# Swapping side chains in a minibinder against a Hamiltosporidium vacuolar import and degradation protein

The target was the vacuolar import and degradation protein from Hamiltosporidium: MGMNYLSGIENGAFYEGEQMTPTGPFKIDMKVELIQLRQGFLCGVFRIYNLTKEHDLLITYFEGEIMGTYTNPFLPALTSEAEDDILHWNKFPEWELNYISEPESYDYEANNFLYIKIKERFLLPDPSIKNIPGASIEGLYYCRYSKQKDFFSGFYFYKNYTSNTSQHLKLQRTKKRTAEYYEFC

The starting minibinder was: NEFLDSLSPEERREFEKEADALFAVFLRLAKEYAKEKGYSAGSKEVKEFYRKAYDQAEALAEARFLRRRQ

Predicted starting complex, target first:
């Protein structure tokens, strides 16, 4: 008997939480700008607080690939060098069963979890800025989203090709930030 | 344009809808930028960001569309 899980993730959804680093947690917010489940696509904005002394707030635009039956959930262009995704996804206890059974056949509608590989693409407000001392957008997030909890958890892998650090991310849905985060004329 | 000329009428309608959705995202980001920096809506800084947003949205929509054809 298959169950169809209702997803709370939607355009305009706002999440807040923290990401752990070796020097302690930092606050991070996530705004979903566009989600297209059938196309396996997600994009939005991270706001990263107090990551460096020079920048109280860093803002990045991100794109995500959602694992599913209609799209390849792993865009090669998100990583310029191939990396073994098995190592990263295996951090989720339930993942090994799903990975063995072919990722492109994953039925995201029938399962509680969406699996989302997220890549920060550029800094905001100026996308032409490529380098800020003490900050990098070269890593990848390997995330799962729980429909039942409306909650993201995942890992950011800094310098994915060496696997030398990972930083746990937790984000919880909040409704009060949607209007404040987005004001339009 | 070589990419656009390669599309059927139905594919072109789908591509344009995807590009418009992404453009709306980048336009919202540009308006937030203008507000945070105190730029007027007609300033050169805002106009340049809007142009970048449009180019980015169209390029991204093209890449996603081509990927699905694979």
């Amino acid at each position: 008997m298959g169950m169809n899980y209702l997803s709370g993730i939607e355009n305009g959804a706002f999440y807040e939480g923290e990401q752990m680093t070796p020097t302690g947690p930092f606050k991070i917010d996530m705004k979903v700008e566009l989600i297209q489940l059938r196309q396996g696509f997600l994009c939005g904005v991270f706001r990263i607080y107090n990551l460096t002394k020079e920048h109280d707030l860093l803002i990045t635009y991100f794109e995500g690939e959602i694992m599913g039956t209609y799209t390849n959930p792993f865009l090669p262009a998100l990583t310029s060098e191939a990396e073994d995704d098995i190592l990263h996804w295996n951090k989720f206890p339930e993942w090994e069963l799903n990975y063995i059974s072919e990722p492109e056949s994953y039925d995201y509608e029938a399962n509680n979890f969406l699996y989302i590989k997220i890549k920060e693409r550029f800094l905001l407000p100026d996308p032409s800025i490529k380098n800020i001392p003490g900050a990098s957008i070269e890593g990848l997030y390997y995330c799962r989203y729980s429909k039942q909890k409306d909650f993201f958890s995942g890992f950011y892998f800094y310098k994915n090709y060496t696997s030398n650090t990972s930083q746990h991310l937790k984000l919880q849905r909040t409704k009060k930030r949607t209007a404040e985060y987005y004001e339009f004329c | 344009n070589e990419f656009l000329d390669s599309l059927s009428p139905e594919e072109r309608r789908e591509f344009e809808k995807e590009a418009d959705a992404l453009f709306a995202v980048f336009l919202r980001l540009a308006k937030e930028y203008a507000k945070e920096k105190g730029y007027s809506a007609g300033s050169k800084e805002v106009k340049e960001f809007y142009r970048k947003a449009y180019d980015q949205a169209e390029a991204l929509a093209e890449a996603r569309f081509l990927r699905r054809r694979q």

All structures and binding effects described here were predicted by computation, and none was measured in an experiment.

## Phenylalanine in place of Gln56

Computed binding went down with this swap in the binder's helix 3. Glutamine had rested against target Phe122, whereas the ring lay against target Pro127, and binder Phe49 lost touch with target Pro125. The extra hydrophobic surface apparently did not repay the lost packing.

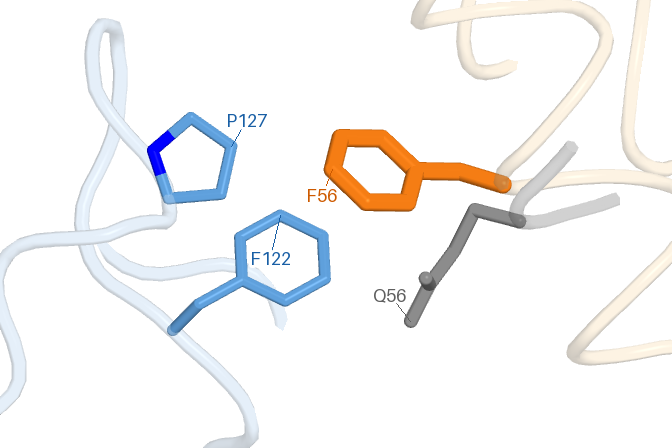
Phenylalanine in place of Gln56 near target Phe122 and Pro127, with the old side chain gray, the new one orange and target residues blue. In every panel, a dashed line is a polar contact in that particular model; the text follows the consensus of the predictions, so the two can differ.

## Glycine in place of Ala21, serine in place of Phe26

These helix 2 swaps sent computed binding sharply down. Binder Ala21 had only grazed target Leu34, but Phe26 had nestled against target Tyr61 and Phe122. The variant could not be placed reliably on the target. Losing the aromatic ring was a plausible cause, though glycine can also destabilize a helix.

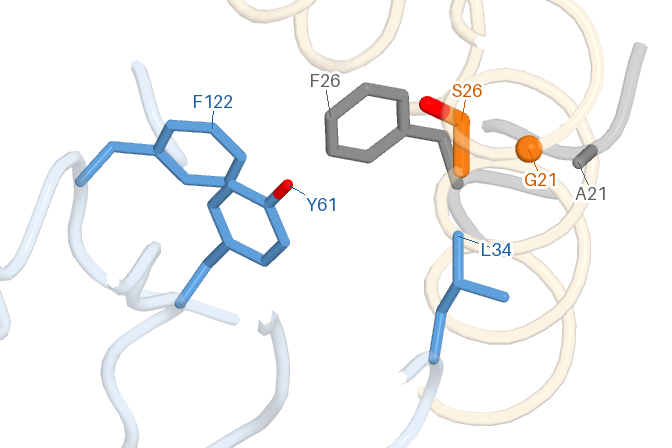
Glycine in place of Ala21 and serine in place of Phe26, with target Leu34, Tyr61 and Phe122.

## Asparagine in place of Arg28, glutamate in place of Leu60

The pair lowered computed binding. Binder Arg28 had formed a salt bridge and a backbone hydrogen bond with target Glu33; in a shifted pose, asparagine touched target Tyr182 instead. Binder Leu60 had leaned on target Glu63, so glutamate there brought like charges together. Either change could have hurt.

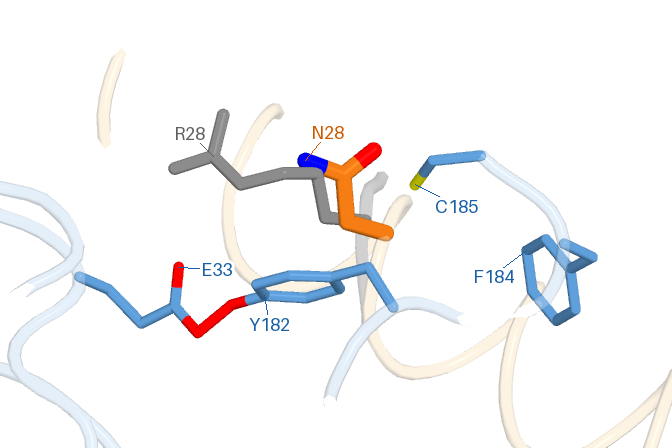
Asparagine in place of Arg28, with target Glu33 and Tyr182.

## Glutamate in place of Arg13, tryptophan in place of Tyr33, phenylalanine in place of Gln56

Computed binding fell, leaving the starting design as the running best. Binder position 13 made no lasting target contact in either form, position 33 stayed against target Pro125, and position 56 stayed against target Phe122. These contacts did not explain the drop.

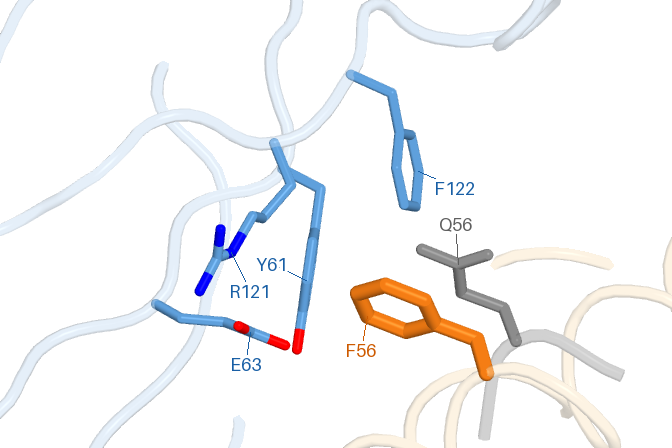
Phenylalanine in place of Gln56, with target Tyr61 and Phe122.

## Isoleucine in place of Leu29, arginine in place of Ala63, lysine in place of Arg67

Computed binding went up, and this variant became the running best. On helix 2, Ile29 kept leucine's contact with target Val45 and traded target Leu124 for Glu33 and Tyr61. On helix 3, where alanine had no steady partner, Arg63 formed a salt bridge with target Glu63, despite nearing the positive target Arg121. Binder Lys67 preserved the bridge to target Glu65 and touched target Pro73.

The binder also shifted, pairing its Glu36 with target Arg47. The new salt bridges may have helped, but no single swap could be credited.

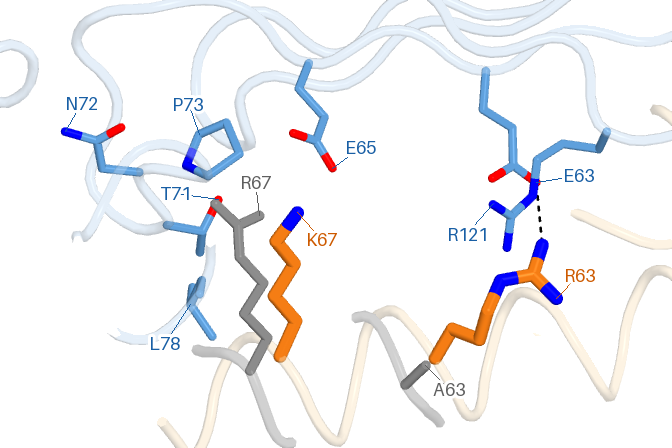
Arginine in place of Ala63 and lysine in place of Arg67, with target Glu63, Glu65, Pro73 and Arg121.

## Isoleucine in place of Val25

This helix 2 swap drove computed binding far down. The side chain moved from target Leu34 to Glu33 as the pose changed. Binder Arg28 lost its backbone hydrogen bond, and binder Ile29 left target Glu33 and Tyr61 for Ile59. One extra carbon seemed enough to unsettle this arrangement.

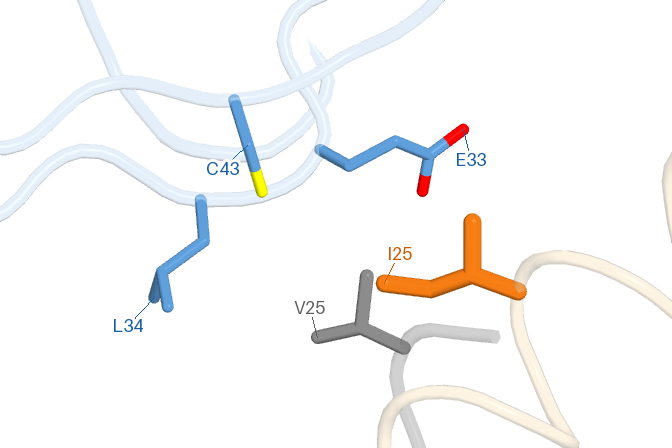
Isoleucine in place of Val25, with target Glu33, Leu34 and Cys43.

## Glutamate in place of Arg28

Computed binding held about level, and the swap was not kept. Arginine's salt bridge and hydrogen bond to target Glu33 gave way to a glancing contact, while binder Glu32 gained packing against target Lys31. Tolerance of a charge reversal suggested that this bridge contributed little overall.

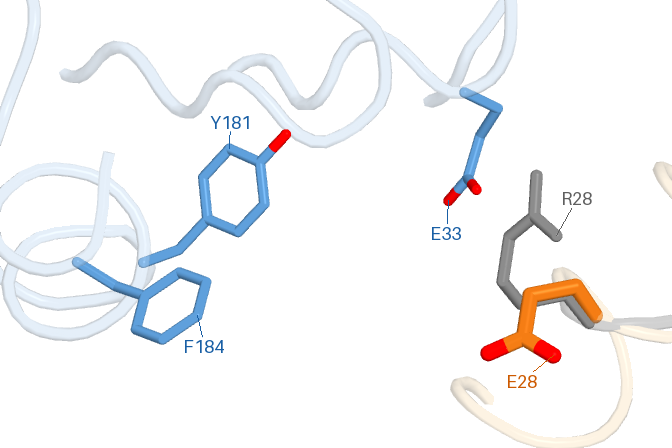
Glutamate in place of Arg28, with target Glu33, Tyr181 and Phe184.

## Proline in place of Leu22, isoleucine in place of Phe26, asparagine in place of Glu32

A steep fall in computed binding followed these helix 2 swaps. Pro22 met target Leu34 more fully than leucine had, but proline lacks the backbone hydrogen bond donor that a helix uses. Binder Ile26 kept target Tyr61 and lost Phe122, while binder Asn32 gave up a salt bridge to target Lys31. Each was a possible cost.

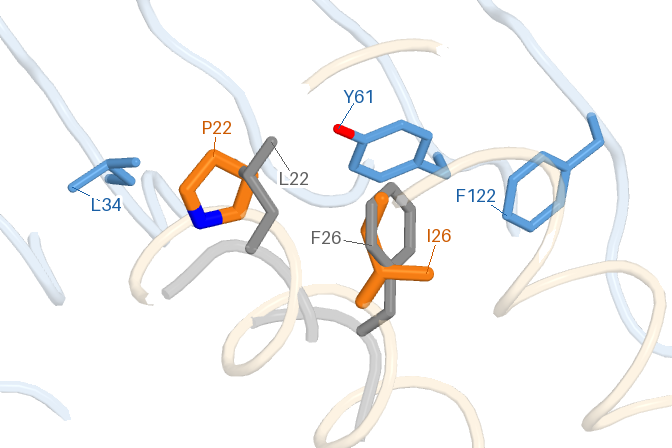
Proline in place of Leu22 and isoleucine in place of Phe26, with target Leu34, Tyr61 and Phe122.

## Phenylalanine in place of both Leu22 and Gln56

Computed binding was essentially unchanged, so the running best stood. Binder Phe22 settled against target Leu34 and Phe41, where leucine had only brushed Leu34. Binder Phe56 retained glutamine's partners, target Phe122 and Pro127. The swaps might each have been neutral, or might have offset one another.

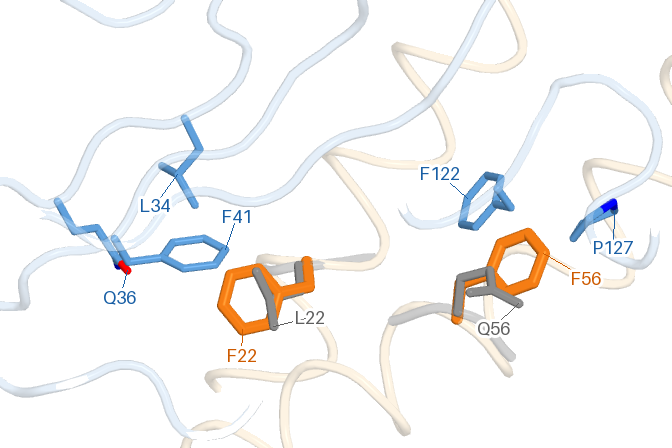
Phenylalanine in place of Leu22 and Gln56, with target Leu34, Phe41, Phe122 and Pro127.

## Valine in place of both Tyr33 and Glu36, tyrosine in place of Arg64

Together these took computed binding down a long way. Binder Tyr33 had spanned target Ile59, Leu124 and Pro125, but valine reached only the proline. Binder Val36 lost the bridge to target Arg47. On helix 3, Tyr64 lay against target Gln39 and Phe74, without arginine's hydrogen bonds to target Gln36 and Gln39. The pose shifted, and the combined losses probably outweighed the new packing.

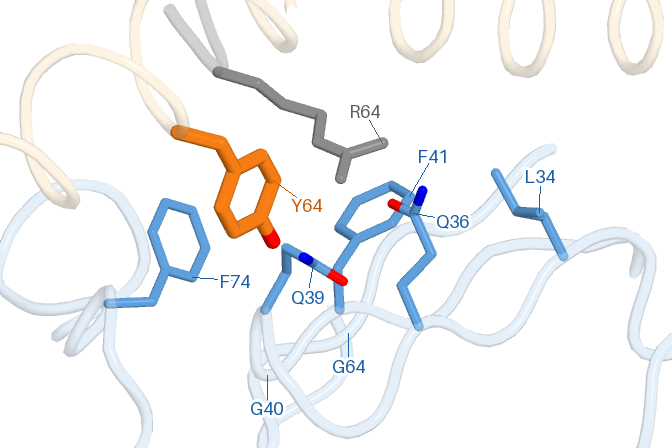
Tyrosine in place of Arg64, with target Gln36, Gln39, Phe41 and Phe74.

## Threonine in place of Ile29, lysine in place of Arg63

Computed binding rose, and both swaps entered the running best. The binder repositioned, taking its residue 29 from target Glu33, Val45 and Tyr61 to target Ile59 and Leu124. Binder Phe26 also gained target Leu124, whereas Lys63 lost the bridge to target Glu63 and found no steady partner. A better fit around Leu124 may have compensated, although neither swap was tested alone.

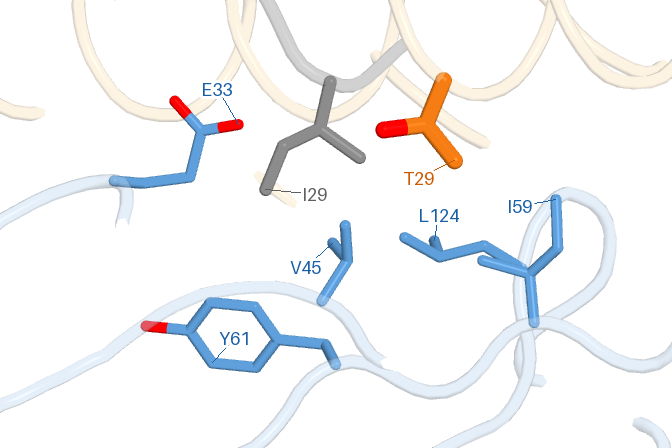
Threonine in place of Ile29, with target Val45, Ile59, Tyr61 and Leu124.

## Isoleucine in place of Leu22, tryptophan in place of Phe26, leucine in place of Glu36

Computed binding dropped steeply. Binder Leu22 had skimmed target Tyr61, binder Glu36 had touched target Leu57, and binder Phe26 had fitted among target Tyr61, Phe122 and Leu124. No dependable pose emerged for the variant, so crowding by the larger tryptophan remained only a possible explanation.

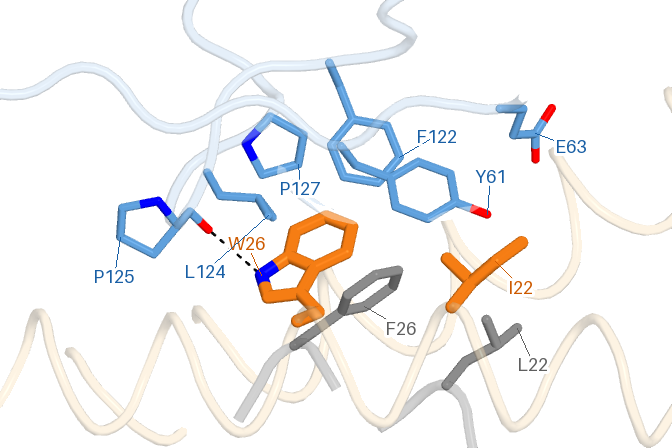
Isoleucine in place of Leu22 and tryptophan in place of Phe26, with target Tyr61, Phe122 and Leu124.

## Arginine in place of both Glu32 and Gln56

The two arginines brought computed binding far down. Binder Glu32 had formed a salt bridge with target Arg47, and binder Gln56 had lain against target Phe122 and Pro127. The new complex was too uncertain to read, but repulsion from Arg47 and a charge beside nonpolar residues were both plausible penalties.

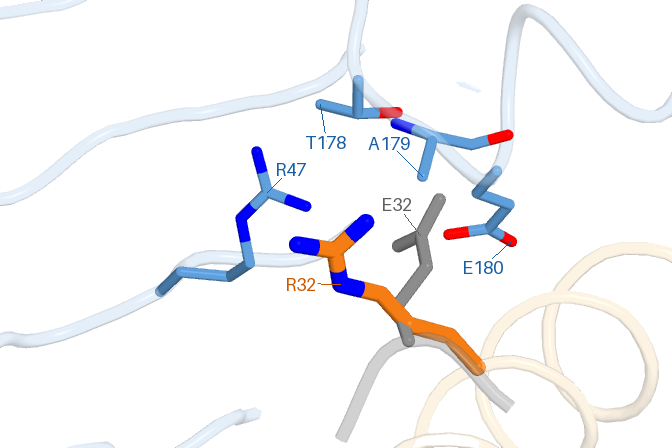
Arginine in place of Glu32, with target Arg47 and Glu180.

## Phenylalanine in place of Gln56, with Thr29 present

On this running best, the swap sent computed binding sharply down. The ring kept target Pro127 but lost Phe122. Elsewhere, binder Glu32 lost its bridge to target Arg47, and a new hydrogen bond from binder Lys52 to target Ser128 apparently could not make up the difference.

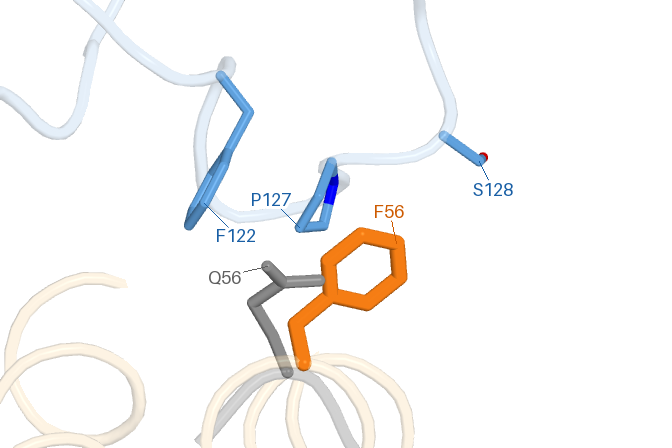
Phenylalanine in place of Gln56, with target Phe122, Pro127 and Ser128.

## Isoleucine in place of Val25, with Thr29 present

Computed binding went up, and Ile25 joined the running best. Valine and isoleucine both lay against target Glu33, so the contacts alone did not explain the gain. The same swap had been very costly alongside binder Ile29 and Arg63. Perhaps the pose adopted with Thr29 and Lys63 left room for the larger side chain, a reason to retest a swap once its surroundings change.

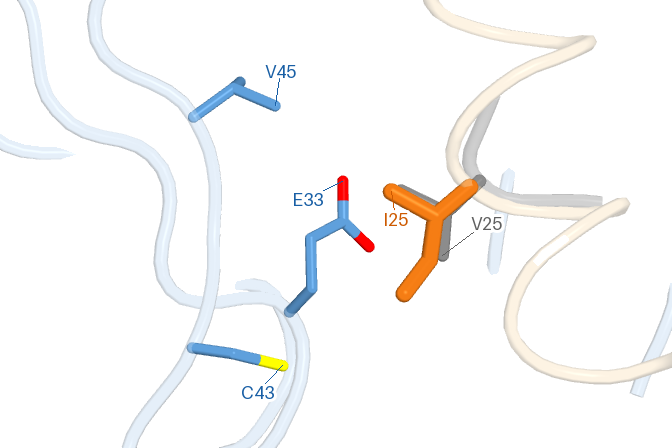
Isoleucine in place of Val25, with target Glu33, Cys43 and Val45.

## Arginine in place of Glu32

Computed binding plunged with this lone swap. Glutamate had paired with target Arg47 while sitting near the negative target Glu180, and with arginine no trustworthy pose was found. Replacing attraction to Arg47 with repulsion likely outweighed any relief near Glu180.

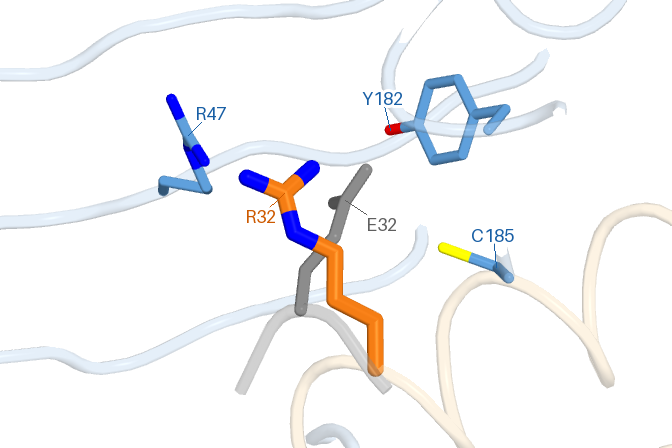
Arginine in place of Glu32, with target Arg47, Tyr182 and Cys185.

## Aspartate in place of Glu36, methionine in place of Lys37, phenylalanine in place of Gln56

This variant's computed binding went far down. On helix 2, the shorter Asp36 lost the bridge to target Arg47 and scarcely reached target Leu57. Binder Met37 exchanged a salt bridge with target Asp56 for contact with Leu57, and binder Phe56 again lost target Phe122. That last swap had been damaging alone, so the cost of the broken bridges stayed uncertain.

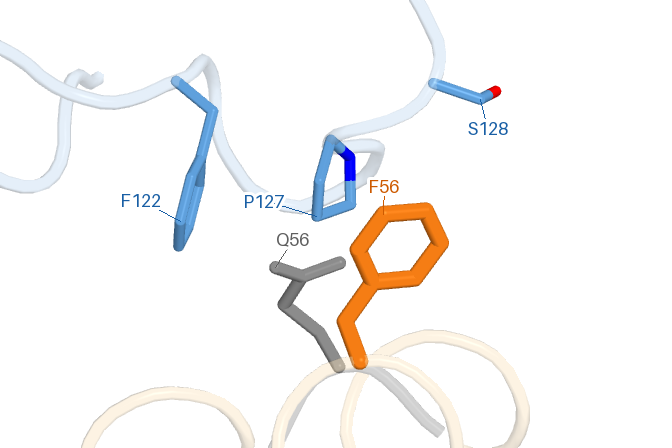
Phenylalanine in place of Gln56, with target Phe122, Pro127 and Ser128.

## Phenylalanine in place of Tyr33, leucine in place of Phe49

Computed binding fell heavily. Both binder positions still touched target Pro125, but Phe33 lost tyrosine's contacts with target Leu57 and Ile59, and binder Glu36 also left Leu57. The tyrosine hydroxyl may have helped seat the ring, though the smaller Leu49 on helix 3 could have contributed.

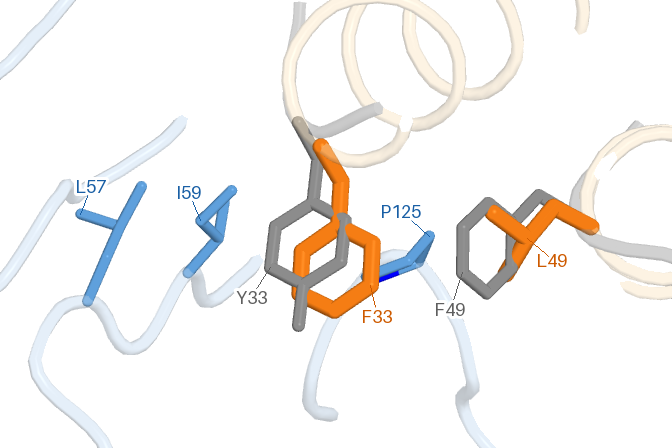
Phenylalanine in place of Tyr33 and leucine in place of Phe49, with target Leu57, Ile59 and Pro125.

## The overall best design

The best design carried isoleucine in place of Val25, threonine in place of Leu29, lysine in place of Ala63 and lysine in place of Arg67. Its computed binding was far above that of the start, and its interface was predicted with confidence.

Its sequence was: NEFLDSLSPEERREFEKEADALFAIFLRTAKEYAKEKGYSAGSKEVKEFYRKAYDQAEALAEKRFLKRRQ

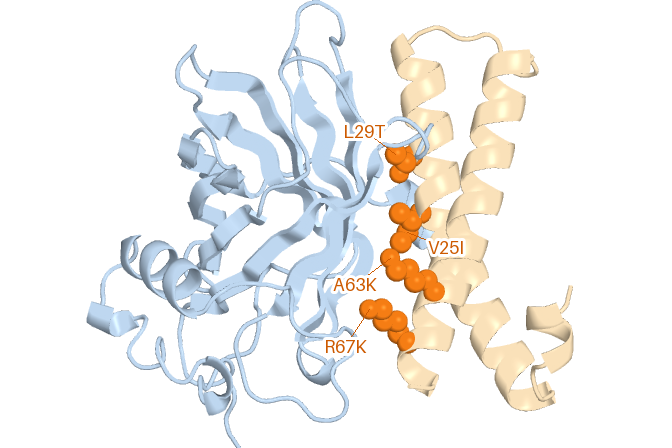
The whole final complex, with the target pale blue, the binder pale orange and side chains that differ from the start as orange spheres.

## What this target wants from a binder

The predictions favored two aromatic anchors on binder helix 2: Phe26 against target Tyr61, Phe122 and Leu124, and Tyr33 against target Leu57, Ile59 and Pro125. Every variant replacing either fared worse, though always with other swaps present. Nearby, they favored a compact Thr29, introduced with Lys63, and rewarded Ile25 only in that setting.

Around this core, the preferred design matched charges, with binder Glu32 and Glu36 facing target Arg47, and binder Lys37, Lys52 and Arg64 facing target Asp56, Asp126 and Glu63, respectively. Neutral, flexible glutamine suited binder position 56, beside target Phe122 and Pro127.

The clearest things to avoid, in these predictions, were arginine at binder position 32 and phenylalanine at 56. Combined swaps also cautioned, less directly, against resizing the aromatic anchors or putting glycine or proline into helix 2.